# Fitting a nanobody to a helix-and-loop site on ribonuclease VapC

This site on the archaeal ribonuclease VapC posed a mixed chemical problem: greasy leucines lay among charged side chains and a polar loop. A binder had to cover the hydrocarbon without leaving polar groups buried and unpaired. All structures and binding effects here were predicted by computation, and none was measured.

Target sequence: MIAVDSNIWIYYLDPTTEEHEKVKSELERVILSEEILTSTIIWMEVSHYLFKVSRLPRGELGGMIKKLLRLSTLRVADFDFAMLNESLDMLSERYRGRIGGRDATILAMMQDFGVKRIMTHDKGFKGLGLEVIDPV

Starting nanobody: QVQLQESGGGLVQAGGSLRLSCAASGITISDYELAWYRQTPGKQRERIAIIFSDGSTIYVDSVKGRFTISRDDAKNTMYLQMNSLIPEDTAVYYCNLAVVEYGDHENFWGRGTQVTVSS

Folding the sequences together gives this model.
């Protein structure tokens, strides 16, 4: 099982980005071979970005996002009150000064599911005891 | 009672072609992800191709350019066109329909069809 950061989903879903082709190749290999851990809060971040910056028609963009949420290899975690508290503990104590709030939500999710592998283009995850895979 | 039935398997010479079909009943496929898997004895099933409801597709590298997954929602049927077959493609091929609702997953499988590629 591997976590996939919002920037990877954004590059996958927006073919106008320079990163799109490399991300598409690596992410599709993962989609076929293993379960992907994601969360409702990651998909709100992805949606917020894409609806703000994408040139695709809004109905088409919404349909693409909903299609990916139906992937049979996706494990979508709810971002609930317990995970919020864990995220706040990571920000205030465990990783104080090392991470932002967005990163804390991902780390909390990964901890809850025992996942140590993440695909991301964000260098901020390096040095946290995780296997970081950057397809770019 | 969702049922998936594969057909079109058989024995074929290396370099040959086969077309697999998967007919669905008890469910309308138009809204769902469909996939082909294959399995050799002693190994886990391998997902080799996915087709989404909008017709977009994903393939494993070992079949890219040789295999084509397609769907005909009007006939409630999925296909796999298999070209340039090699002995390593010998397997039981399964069709799969995935239903994902509110985080719940349900998978429906066919009984499989044998494909044997001789050298």
């Amino acid at each position: 099982m591997i976590a996939v950061d919002s920037n990877i989903w954004i590059y996958y879903l927006d073919p106008t980005t320079e990163e799109h082709e490399k991300v598409k190749s690596e992410l599709e290999r993962v989609i076929l071979s293993e379960e992907i851990l994601t969360s409702t809060i990651i998909w709100m971040e992805v949606s917020h970005y894409l609806f703000k910056v994408s040139r695709l028609p809004r109905g088409e963009l919404g349909g693409m996002i909903k299609k990916l949420l139906r992937l049979s290899t996706l494990r979508v975690a709810d971002f609930d009150f317990a995970m919020l508290n864990e995220s706040l503990d990571m920000l205030s104590e465990r990783y104080r000064g090392r991470i932002g709030g967005r990163d804390a939500t991902i780390l909390a999710m990964m901890q809850d599911f025992g996942v140590k592998r993440i695909m991301t283009h964000d260098k901020g995850f390096k040095g946290l005891g995780l296997e970081v895979i950057d397809p770019v | 009672q969702v049922q998936l039935q594969e057909s079109g398997g058989g024995l074929v010479q290396a370099g040959g072609s086969l077309r697999l079909s998967c007919a669905a009943s008890g469910i309308t496929i138009s809204d769902y992800e469909l996939a082909w898997y294959r399995q050799t004895p002693g190994k886990q099933r391998e997902r080799i191709a996915i087709i989404f409801s909008d017709g977009s597709t994903i393939y494993v590298d070992s079949v890219k350019g040789r295999f084509t997954i397609s769907r005909d929602d009007a006939k409630n049927t999925m296909y796999l066109q298999m070209n340039s077959l090699i002995p390593e493609d010998t397997a039981v091929y399964y069709c799969n329909l995935a239903v994902v609702e509110y985080g719940d997953h349900e998978n429906f499988w066919g009984r499989g069809t044998q494909v044997t590629v001789s050298s």

Numbering runs sequentially along each chain, without an antibody scheme. Every mutation was in the nanobody, and each variant was built on and compared with the baseline, the best design up to that point.

## 1. D54V

Asp54 in CDR2 lay against target Lys67 and formed a salt bridge with it. The predicted effect of valine was neutral, so the baseline stayed. Val54 still touched the lysine, suggesting that nonpolar contact could substitute for the charge pair.

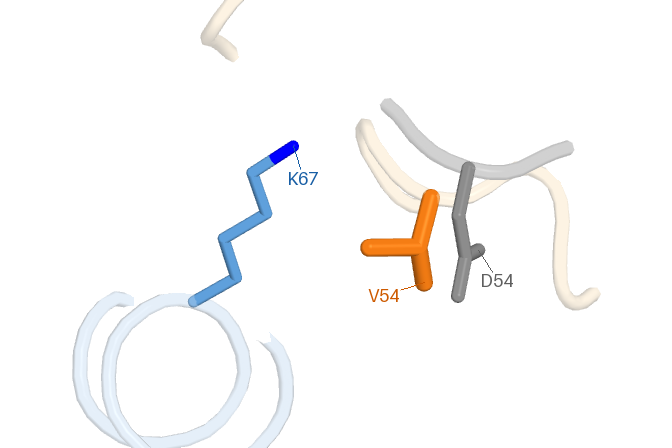
D54V beside target Lys67, with the old side chain gray, the new one orange and target residues blue. Here and below, any dashes link polar atoms that lie close in one sampled model; the text follows the consensus of the predictions, so the two can differ.

## 2. A98E

Ala98 in CDR3 only grazed target Ser72. Glutamate had a positive predicted effect and entered the baseline. It touched target Leu71 and Ser72 and hydrogen-bonded to the serine's side chain and backbone, probably explaining the gain. Meanwhile, nanobody Glu33 gave up its own bonds to that serine for a salt bridge with target Arg70.

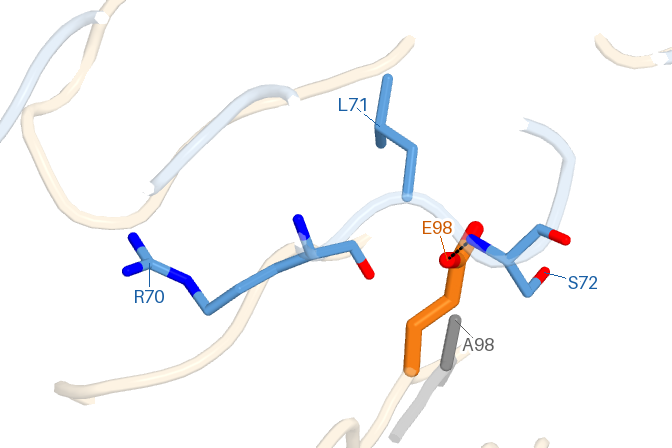
A98E with target Arg70, Leu71 and Ser72.

## 3. D31E and D54W

Asp31 in CDR1 brushed target Arg70, while Asp54 paired with target Lys67. The pair of mutations was rejected, its predicted effect being negative. Trp54 reached target Lys67, Leu68 and Leu71, and Glu31 grazed the lysine, but nanobody Glu33 lost its salt bridge. Broader contact did not ensure improvement, though neither mutation could be blamed individually.

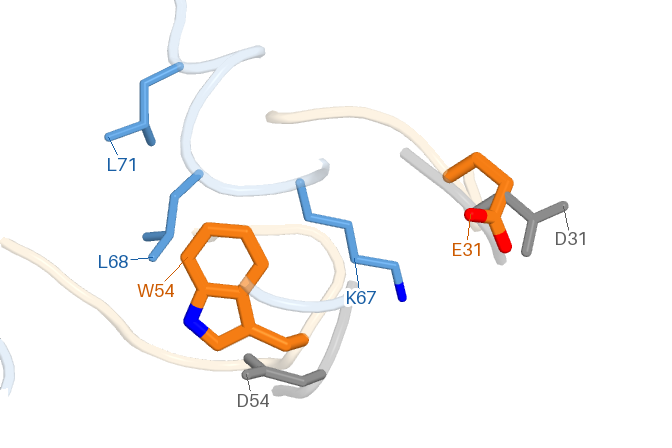
D54W and D31E with target Lys67, Leu68 and Leu71.

## 4. V100F and H105F

In CDR3, Val100 rested on target Arg70 and His105 on target Ser72. Two phenylalanines gave a negative predicted effect and were dropped. No reliable binding arrangement emerged; one or both rings may have been too bulky.

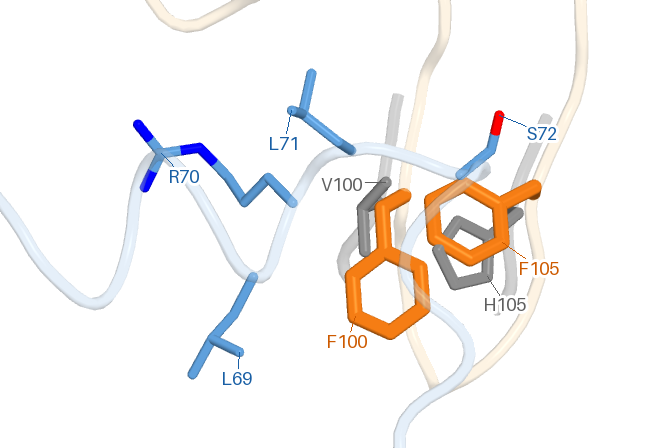
H105F and V100F near target Leu69, Arg70, Leu71 and Ser72.

## 5. D31N

Asp31 had only marginal contact with target Arg70. Removing its charge made no appreciable predicted difference, and the baseline stood. Asn31 was equally peripheral, so that charge apparently contributed little.

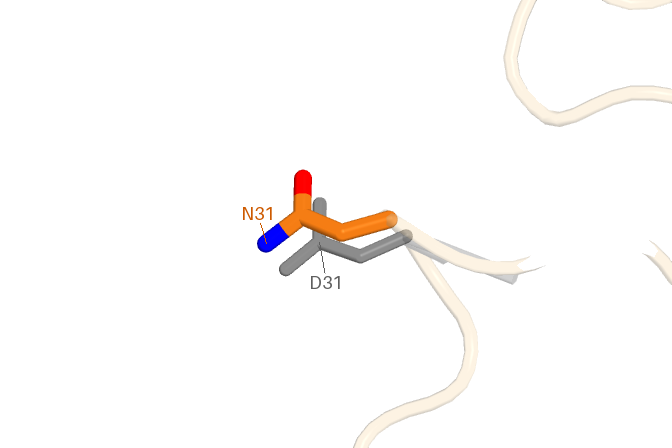
D31N, with no target residue close enough to draw.

## 6. E33V

Glu33 in CDR1 leaned on target Arg70 and formed a salt bridge with it. The predicted effect was strongly positive, and valine was carried forward. Val33 contacted both target Arg70 and Leu71, while nanobody Arg47 regained contact with target Leu32 and His105 bonded to the target Ser72 backbone. A compact hydrophobe probably suited the leucine better than a carboxylate, which is costly to strip of water.

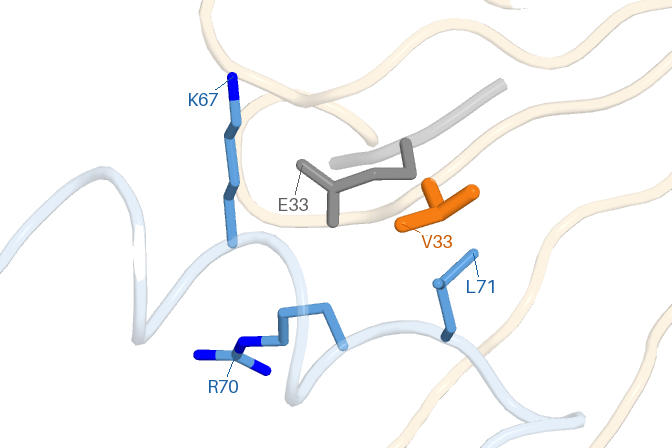
E33V with target Lys67, Arg70 and Leu71.

## 7. I58G and E98D

Ile58 in CDR2 covered target Glu28, Ile31 and Leu32, and Glu98 held target Ser72 by side chain and backbone. Shortening both had a strongly negative predicted effect, so neither was kept. The complex could not be modelled confidently, perhaps because two separate footholds were compromised at once.

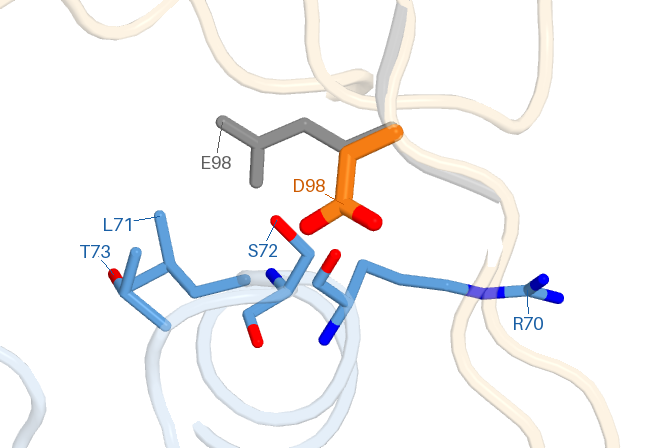
E98D laid onto the earlier design's pose, with target Arg70, Leu71, Ser72 and Thr73.

## 8. I50V and E98D

Ile50 in CDR2 spanned target Leu32 and Leu71, while Glu98 gripped target Ser72. The predicted effect was negative, leaving the baseline in place. Val50 lost the Leu71 contact. Asp98 still bonded to the serine but no longer to its backbone, and nanobody His105 lost its backbone bond too. Either replacement, each one carbon shorter, may have lacked the reach.

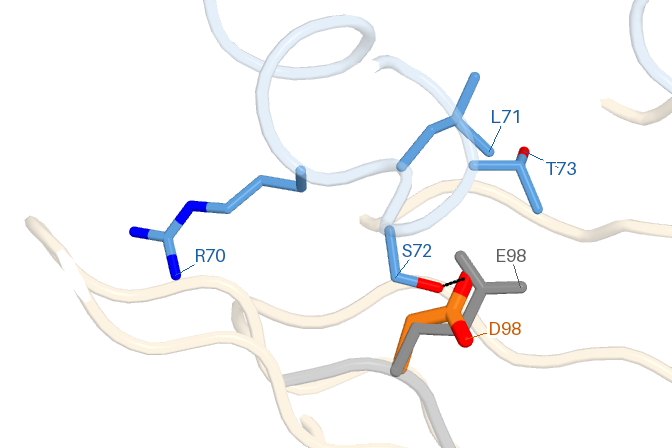
E98D with target Arg70, Leu71, Ser72 and Thr73.

## 9. D104N

Asp104 in CDR3 had no persistent contact with the target. The predicted effect was negligible, and the mutation was not adopted. Asn104 also stayed clear, consistent with a position outside the interface.

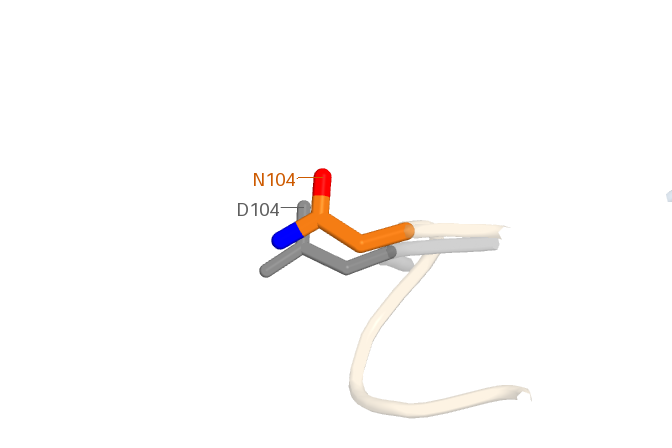
D104N, with no target residue within drawing range.

## 10. D54Q

Asp54 still formed its salt bridge with target Lys67. Glutamine was discarded after a strongly negative predicted effect. The nanobody bound in a different arrangement, with Gln54 against target Ser33. Lost charge alone seemed an inadequate explanation, since valine had been tolerated in an earlier baseline. Length may have mattered, but the contacts did not settle it.

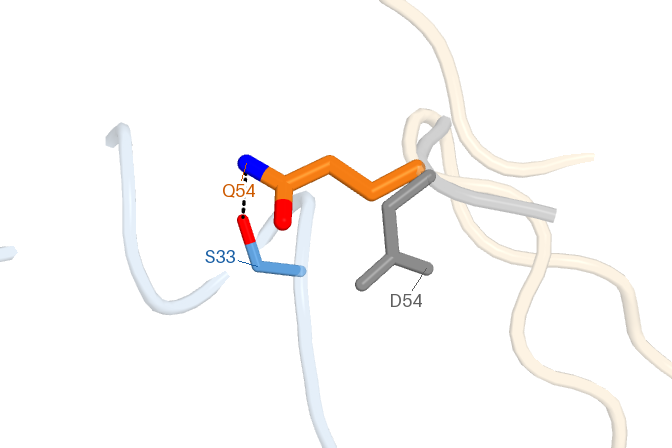
D54Q near target Ser33, with the old binder laid onto the new pose.

## 11. F52A

Phe52 in CDR2 lay across target Lys67, Leu68 and Leu71. With alanine, the predicted effect was strongly negative, and the baseline held. No dependable model of the complex resulted, probably because a methyl group could not replace the ring's cover of the leucines and the lysine's hydrocarbon stem.

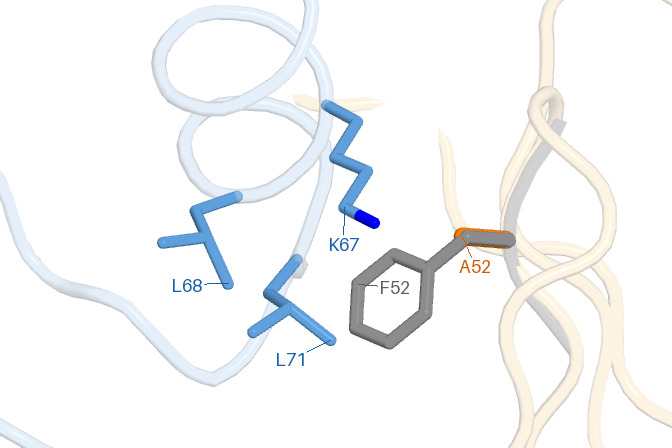
F52A laid onto the earlier design's pose, with target Lys67, Leu68 and Leu71.

## 12. I58V

Ile58 touched target Glu28, Ile31 and Leu32. Removing one carbon had a negative predicted effect, so isoleucine stayed. Val58 kept the other two contacts but missed target Ile31, suggesting that this patch needed the longer branch.

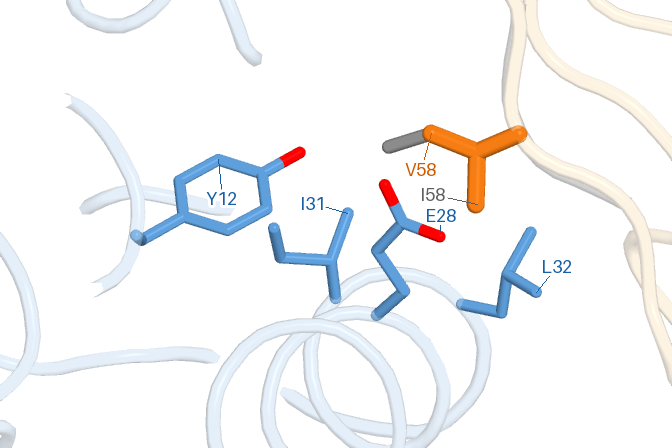
I58V with target Tyr12, Glu28, Ile31 and Leu32.

## 13. E98A

Glu98 was hydrogen-bonded to the side chain and backbone of target Ser72. Restoring alanine produced a strongly negative predicted effect and was rejected. Ala98 made no lasting contact, and the nanobody shifted. The glutamate may have mattered more now that nanobody Val33 could not supply the serine bonds that Glu33 originally had.

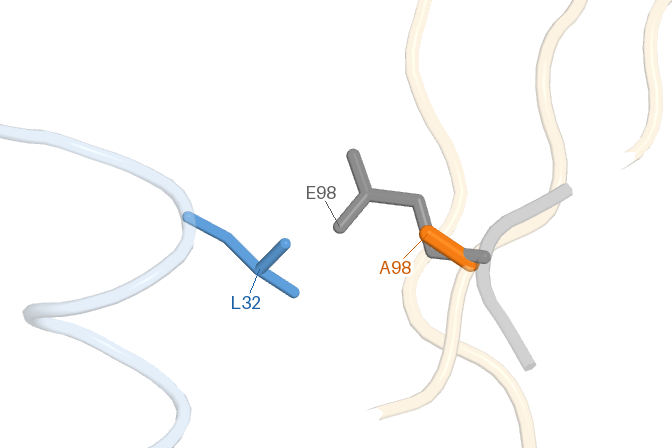
E98A with target Leu32, the old binder laid onto the new pose.

## 14. F52V

Phe52 again was the contact for target Lys67, Leu68 and Leu71. For valine, the predicted effect was strongly negative, and phenylalanine remained. As with alanine, the binding arrangement was uncertain. Hydrophobicity alone was apparently insufficient without the ring's size or flat shape.

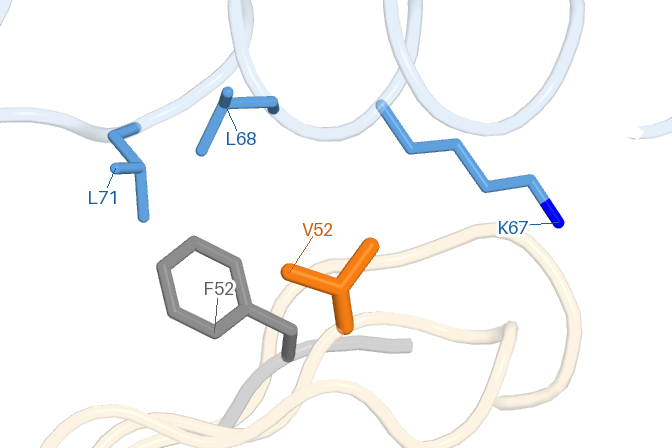
F52V with target Lys67, Leu68 and Leu71.

## 15. S56G

Ser56 in CDR2 hydrogen-bonded to target Lys67. Glycine had a negative predicted effect and was set aside. It made no consistent contact, so the missing hydroxyl was a likely cause, although added flexibility could have contributed.

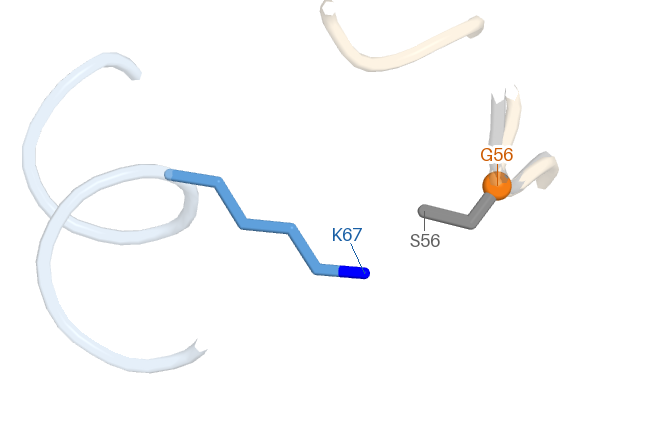
S56G beside target Lys67.

## 16. I50V and V100L

Ile50 bridged target Leu32 and Leu71, while Val100 touched target Arg70 and Ser72. Together the mutations had a strongly negative predicted effect, and both were dropped. Val50 again missed Leu71, and Leu100 lost Ser72. A new backbone hydrogen bond from nanobody Asp31 to target Arg70 apparently could not compensate. Neither mutation was tested alone.

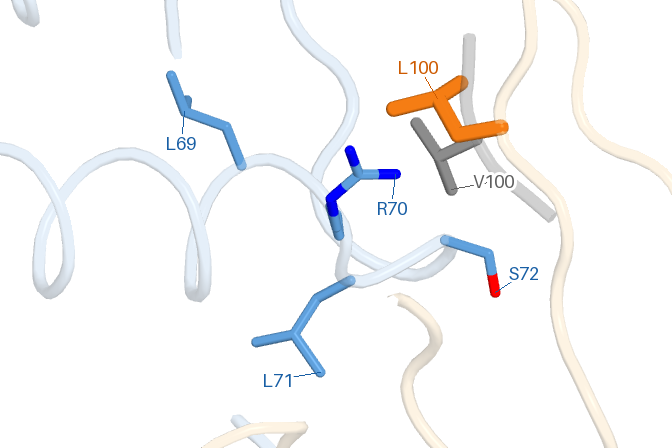
V100L with target Leu69, Arg70, Leu71 and Ser72.

## 17. Y102G and H105P

In CDR3, Tyr102 made no stable target contact, while His105 touched target Ser72 and bonded to its backbone. The predicted effect was positive, and both mutations joined the baseline. Gly102 stayed off the target, and Pro105 kept the contact without the hydrogen bond. The contacts did not explain the gain. Glycine and proline may have favored a suitable loop shape, but their contributions were not separated.

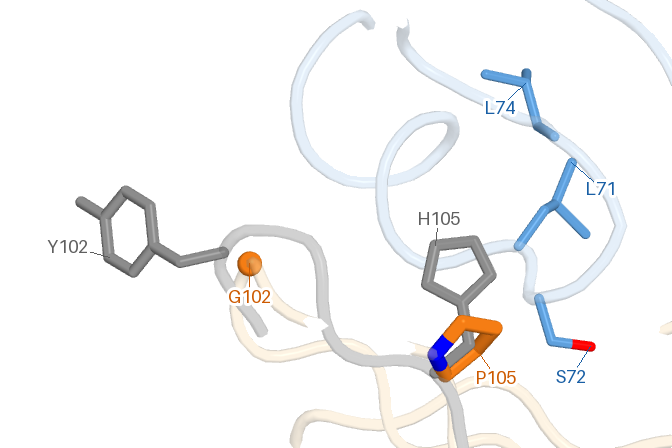
H105P and Y102G with target Leu71, Ser72 and Leu74.

## 18. S56A

Ser56 offered its hydroxyl to target Lys67. The predicted effect of alanine was negative, so serine was retained. Ala56 scarcely reached the lysine. Since alanine lacks glycine's flexibility, the shared loss of the hydrogen bond best explained both results.

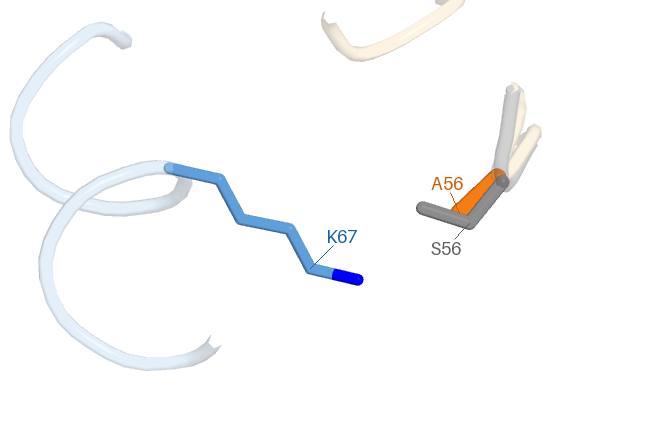
S56A beside target Lys67.

## The resulting design and what this target wants

The best design was variant 17, carrying E33V, A98E, Y102G and H105P. It had a confidently modelled interface and a strongly positive predicted effect relative to the start.

Final nanobody: QVQLQESGGGLVQAGGSLRLSCAASGITISDYVLAWYRQTPGKQRERIAIIFSDGSTIYVDSVKGRFTISRDDAKNTMYLQMNSLIPEDTAVYYCNLEVVEGGDPENFWGRGTQVTVSS

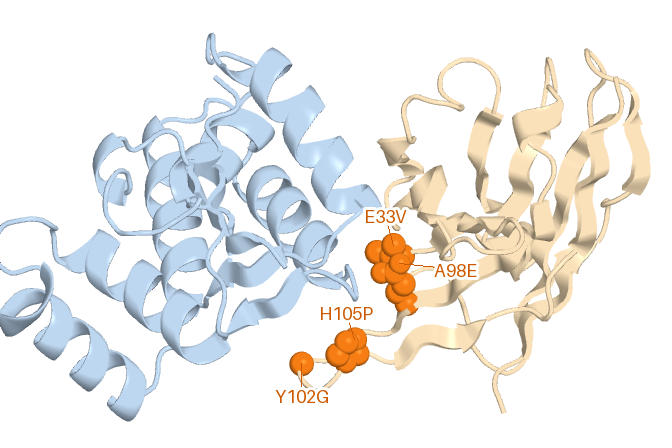
The final complex, with the target pale blue, the binder pale orange and side chains differing from the start as orange spheres.

The predictions favored a closely fitted hydrophobic center on the nanobody: an aromatic ring at 52 over target Lys67, Leu68 and Leu71, a compact hydrophobe at 33 beside target Arg70 and Leu71, and isoleucine at 58 reaching target Ile31 and Leu32. Keeping nanobody Ile50 and Val100 also looked prudent, although they were changed only in pairs. Framework Arg47 and Val60 contacted target Leu32 but were never varied.

Around that center, the predictions favored specific hydrogen bonds, from nanobody Glu98 to target Ser72 and from nanobody Ser56 to target Lys67. In CDR3, Gly102 and Pro105 were favored as a pair. Salt bridges appeared less important: nanobody position 54 tolerated valine, and position 33 improved with it. The changes to avoid, on these predictions, were shrinking nanobody residues 52, 58 or 98, removing the hydroxyl at 56, placing glutamine at 54, and putting phenylalanines at both 100 and 105.